Designing a minibinder against a STAS domain-containing protein

The target is a STAS domain-containing protein from Bacteroidales.

Target sequence: MDNQFTVQQDGNMLSIVLGEQLTTNNAPALMEELNQYKGKGIEKVVFDATKLAYIASSGIRTIIFAKQKLGGNPVIEFVNCGADIRSVFEMTGLQNYISFVSK

Starting binder: SPNNMTEDEAMRRALIVIDIITRREDLTFKEASDATKEIVLALIEDEEKKKRVKKRLNSGEMKSKLRKVYDRAIAEKAAQ

All structures and outcomes here are computed predictions, and none has been tested by experiment.

1. P2N+L43Q is predicted to be neutral, so the starting design remains the template, the running best on which each step builds. Binder Pro2 rests against target Asn96 and Tyr97, whereas Asn2 only grazes Asn96. Binder Gln43 keeps the leucine's contacts with target Gly93 and Leu94, trading a backbone hydrogen bond to Tyr97 for a bond to the Thr92 backbone.

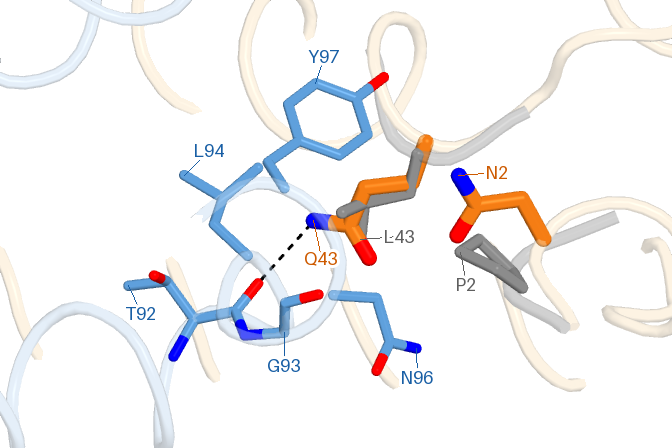
L43Q and P2N near target Thr92, Leu94, Asn96 and Tyr97, with old side chains gray, new ones orange and target residues blue. In every panel, a dashed line is a polar contact in that particular model; the text follows the consensus of the predictions, so the two can differ.

2. A35Q+I44T ranks far lower. Binder Ala35, on helix 2, hardly reaches the target, while Gln35 hydrogen-bonds to target Ser57. Binder Thr44 loses the isoleucine's faint contact with target Tyr97. These contacts do not explain so large a drop.

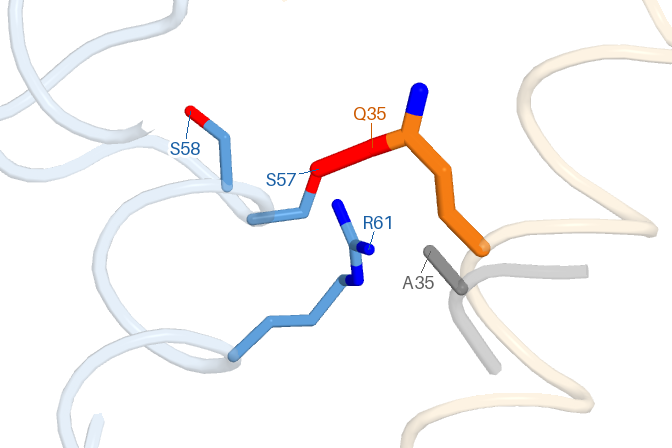
A35Q beside target Ser57, Ser58 and Arg61.

3. L27P+L43F is predicted to weaken binding. Binder Pro27 loses a glancing contact with target Ser57, and binder Phe43 lies against target Leu94 and Tyr97, leaving Gly93. The proline may strain its loop, or the ring may fit poorly.

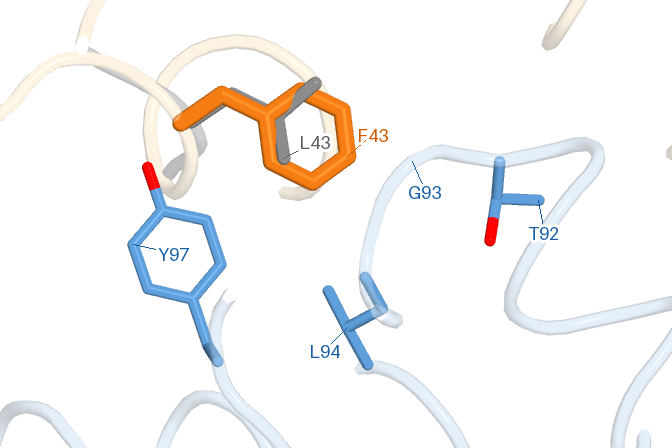
L43F with target Gly93, Leu94 and Tyr97.

4. With E38R+I39V, the modelled interface deteriorates sharply. Binder Glu38 forms a salt bridge with target Arg61, so arginine here probably turns attraction into repulsion. The shorter binder Val39 also gives up the isoleucine's hydrophobic contacts with target Ile60 and Ile64, which may add to the cost.

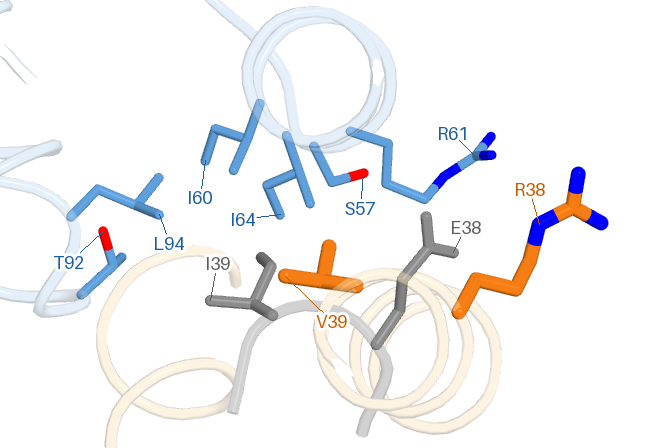
E38R and I39V facing target Ile60, Arg61 and Ile64.

5. R13L+A42V is predicted to be strongly deleterious. Binder Arg13 hydrogen-bonds to the backbone of target Met91, which a leucine side chain cannot do. Binder Val42 still meets target Ile64 but loses the alanine's backbone hydrogen bonds to target Gln68 and Tyr97. Either edit could be responsible.

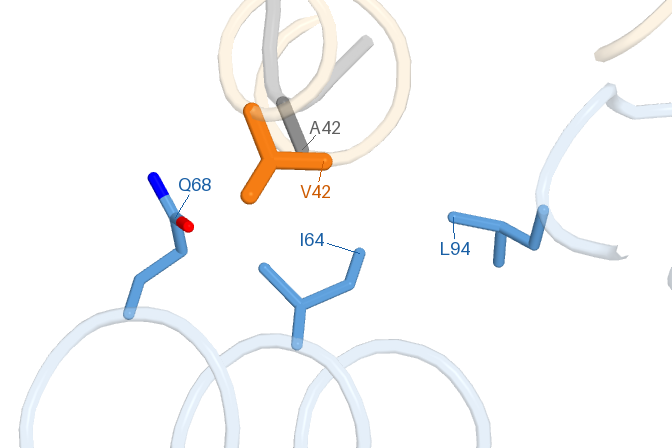
A42V near target Ile64, Gln68 and Leu94.

6. The I21E+R24M design is predicted to bind much more weakly. Binder Glu21 adds a hydrogen bond to target Ser57, which isoleucine simply touches, but binder Glu25 loses one to that serine. Binder Met24 gains hydrophobic contacts while surrendering the arginine's bond to the backbone of target Ile55. The gains apparently cannot replace the original polar network.

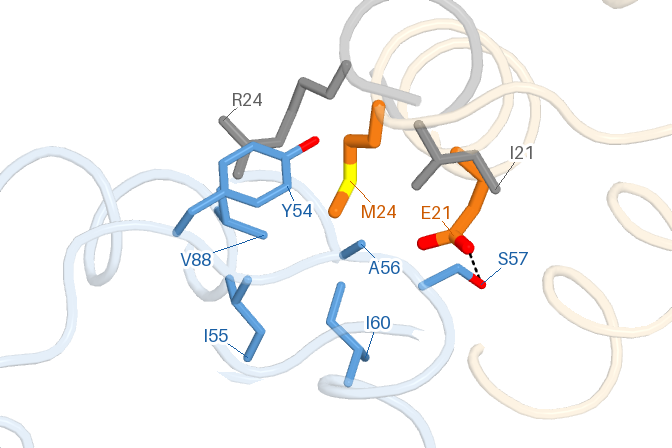
I21E and R24M with target Tyr54, Ile55, Ser57 and Val88.

7. V17N+E38D is predicted to strengthen binding, and both edits enter the template. Binder Asn17 keeps the valine's contact with target Thr92 and adds a hydrogen bond to its backbone. Binder Asp38 holds the salt bridge to target Arg61 with a shorter side chain, and binder Ile39 now reaches target Leu94. The new hydrogen bond is a plausible cause, but neither edit is tested alone.

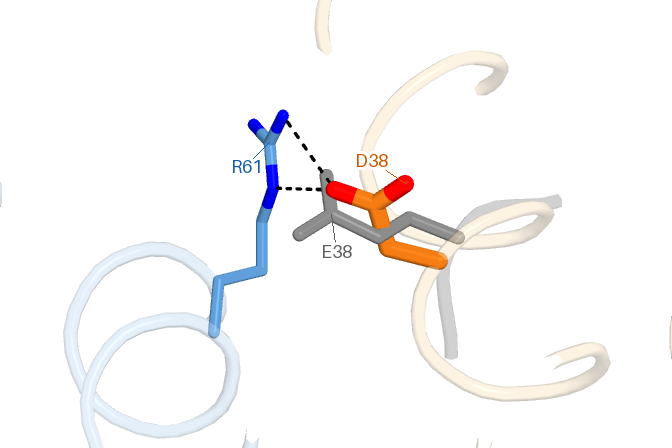
E38D opposite target Arg61.

8. A35Y+A42V ranks lower than the new template. Binder Tyr35 spreads over target Ser57, Ser58 and Arg61, and binder Val42 adds contact with target Gln68. However, binder Ile21 and Asp38 lose their packing against target Ser57 and Arg61, respectively, suggesting that the extra bulk disturbs its neighbours.

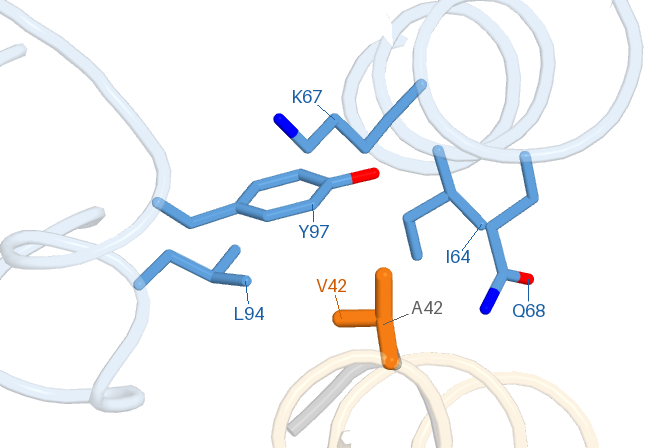
A42V among target Ile64, Gln68 and Tyr97.

9. S1A+L41Q ranks about level, and the template stays. Binder Ala1 loses the serine's marginal contact with target Asn96, while binder residue 41 only brushes target Gln68 before and after. Both positions appear peripheral.

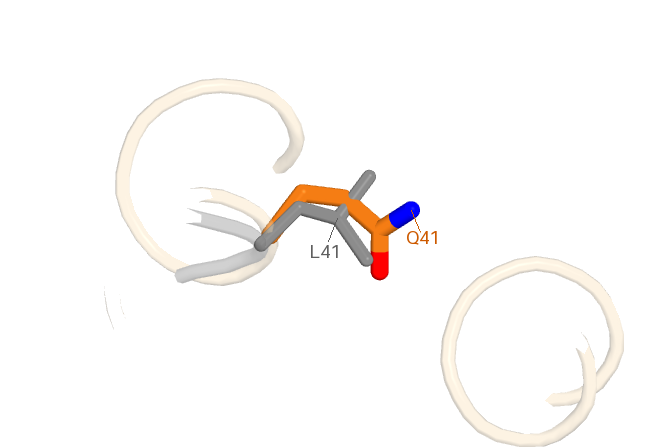
L41Q, with no target residue close enough to draw.

10. I39Y+L43M is predicted to be deleterious. Binder Tyr39 keeps the isoleucine's partners and adds target Ser57 and Thr92, while binder Met43 picks up target Tyr97. Binder Ile21 again loses target Ser57, so the tyrosine may be crowding that part of the interface.

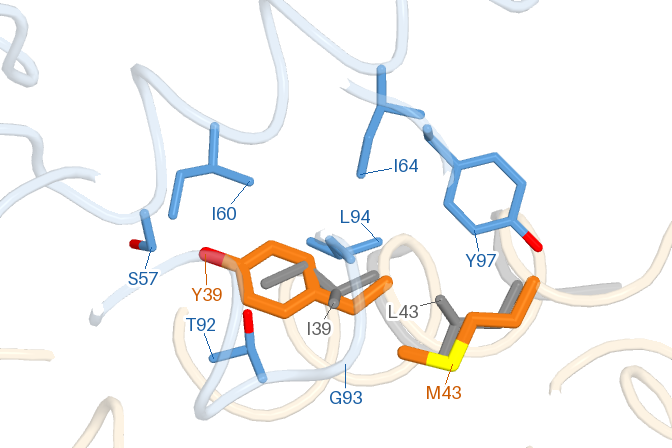
I39Y and L43M against target Ser57, Ile60, Ile64, Leu94 and Tyr97.

11. N17S+E25V is predicted to weaken binding greatly. Binder Ser17 loses the asparagine's hold on target Thr92. Binder Val25 cannot make the glutamate's hydrogen bonds to target Ser57 and sits by target Ile60 and Arg61 instead. The whole binder docks differently, suggesting that one or both polar residues help set its orientation.

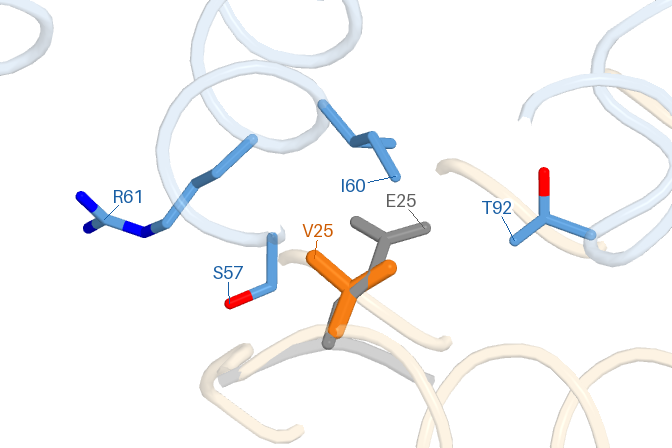
E25V near target Ser57, Ile60 and Arg61, with the old binder laid onto the new pose.

12. The I20Y+L66M design is predicted to bind more tightly and becomes the template. On helix 1, binder Ile20 touches only target Met91, whereas Tyr20 covers Val88 and Thr92 as well. The broad ring probably suits this largely nonpolar patch, even as binder Ile39 loses target Ile64. Binder residue 66 has no lasting target contact in either form, though an indirect contribution remains possible.

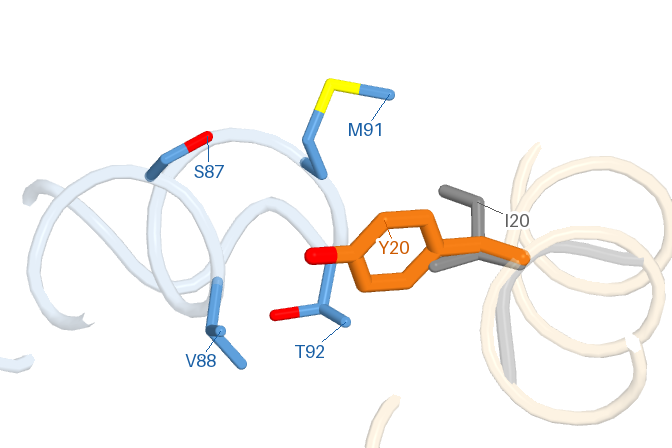
I20Y beside target Val88, Met91 and Thr92.

13. Y20L+R24Y ranks far lower. Binder Leu20 retreats to target Met91 alone, while binder Tyr24 keeps most of the arginine's contacts but loses the backbone hydrogen bond to target Tyr54. This fits a preference for a ring at binder position 20, although both designs lacking Arg24 also fare badly.

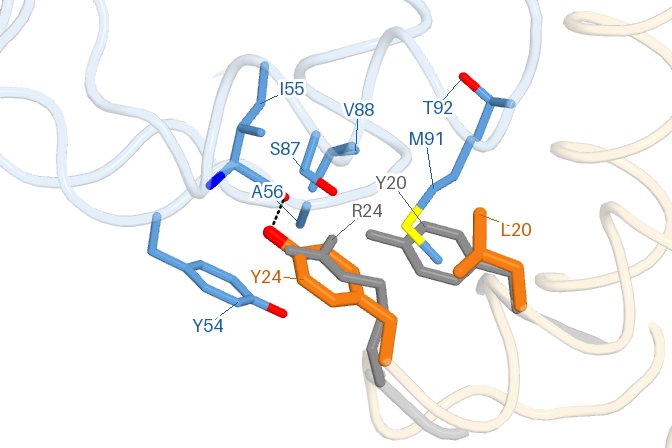
Y20L and R24Y with target Tyr54, Ile55, Val88 and Met91.

14. P2T+A35P is predicted to be neutral and is not carried forward. Binder Thr2 sheds a faint contact with target Asn96. Binder Pro35 sits closer to target Ser57 and Arg61 than alanine does, while binder Asp38 loses packing against that arginine. A compact residue seems tolerable here.

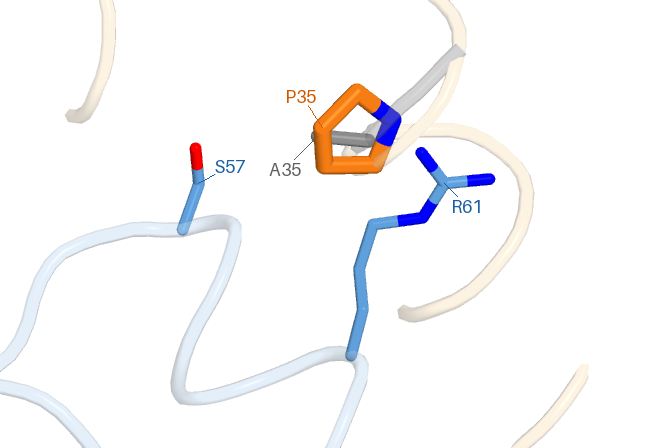
A35P next to target Ser57 and Arg61.

15. With L27M+A42N, the modelled interface deteriorates markedly. Binder Met27, like leucine, only skims target Ser57. Binder Asn42 keeps target Ile64 but exchanges Tyr97 for Gln68, and binder Ile39 shifts from target Leu94 to Ile64. A larger, polar residue may change how helix 2 is seated.

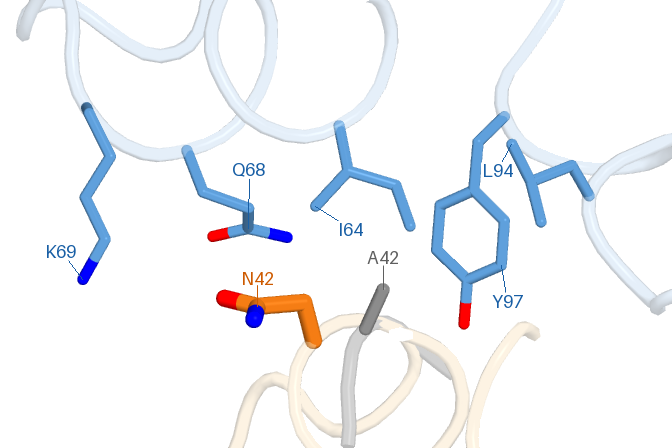
A42N amid target Ile64, Gln68, Leu94 and Tyr97.

16. The A35L+A42L design is predicted to bind more weakly. Binder Leu35 extends to target Ser57, Ile60 and Arg61, but binder Leu42 leaves the alanine's place against target Ile64 for Lys67 and Gln68. Binder Leu43 also loses target Leu94. Hydrophobic bulk, too, seems hard to accommodate along this helix.

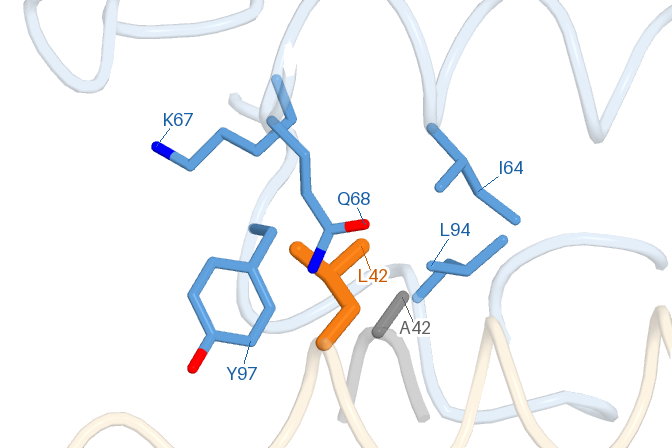
A42L with target Ile64, Lys67, Gln68 and Tyr97.

17. D34V+L43F is predicted to be strongly deleterious. Binder residue 34 remains at the edge of target Arg61, although valine removes a potentially helpful negative charge. Binder Phe43 reaches beyond target Leu94 to Lys67 and Tyr97, while binder Ala42 loses its packing against that tyrosine. As in step 3, the ring may be too bulky.

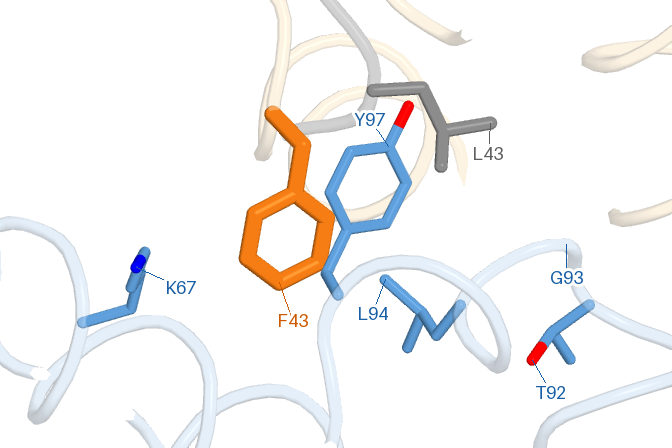
L43F near target Lys67, Leu94 and Tyr97.

The best design overall comes from step 12. It carries V17N+I20Y+E38D+L66M, ranks higher than the start and has a confidently predicted interface.

Final binder: SPNNMTEDEAMRRALINIDYITRREDLTFKEASDATKDIVLALIEDEEKKKRVKKRLNSGEMKSKMRKVYDRAIAEKAAQ

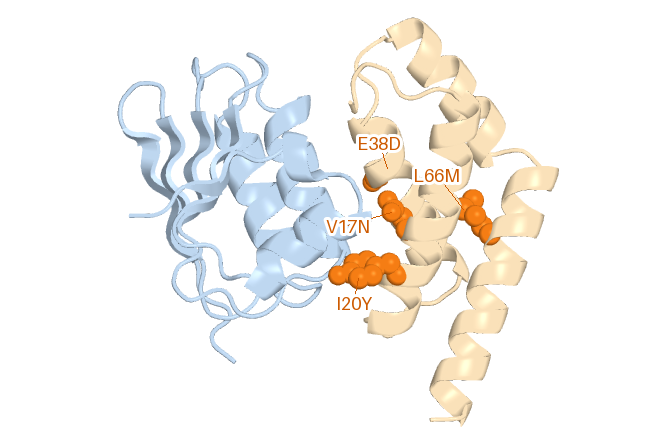
The final complex, with the target pale blue, the binder pale orange and side chains changed from the start as orange spheres.

On binder helix 1 and the following loop, the predictions favor hydrogen bonds to the target backbone: binder Arg13 to Met91, Asn17 to Thr92, Arg24 to Ile55 and Glu25 to Ser57. Among these polar anchors, they favor an aromatic binder Tyr20 over target Val88, Met91 and Thr92, with binder Ile21 beside target Ser57.

On helix 2, they favor an acid at binder position 38 facing target Arg61, followed by modest nonpolar side chains: binder Ile39 against target Ile60 and Leu94, binder Ala42 against target Ile64 and Tyr97, and binder Leu43 against target Leu94, where glutamine also seems tolerated.

They disfavor a positive charge at binder position 38, anything larger than alanine at 42, long or bulky side chains at 35, aromatic rings at 39 or 43, and removal of the polar anchors. Because the edits come in pairs, each preference is an inference. Several lower-ranked designs gain contacts, so additions appear most useful when they leave the existing anchors in place.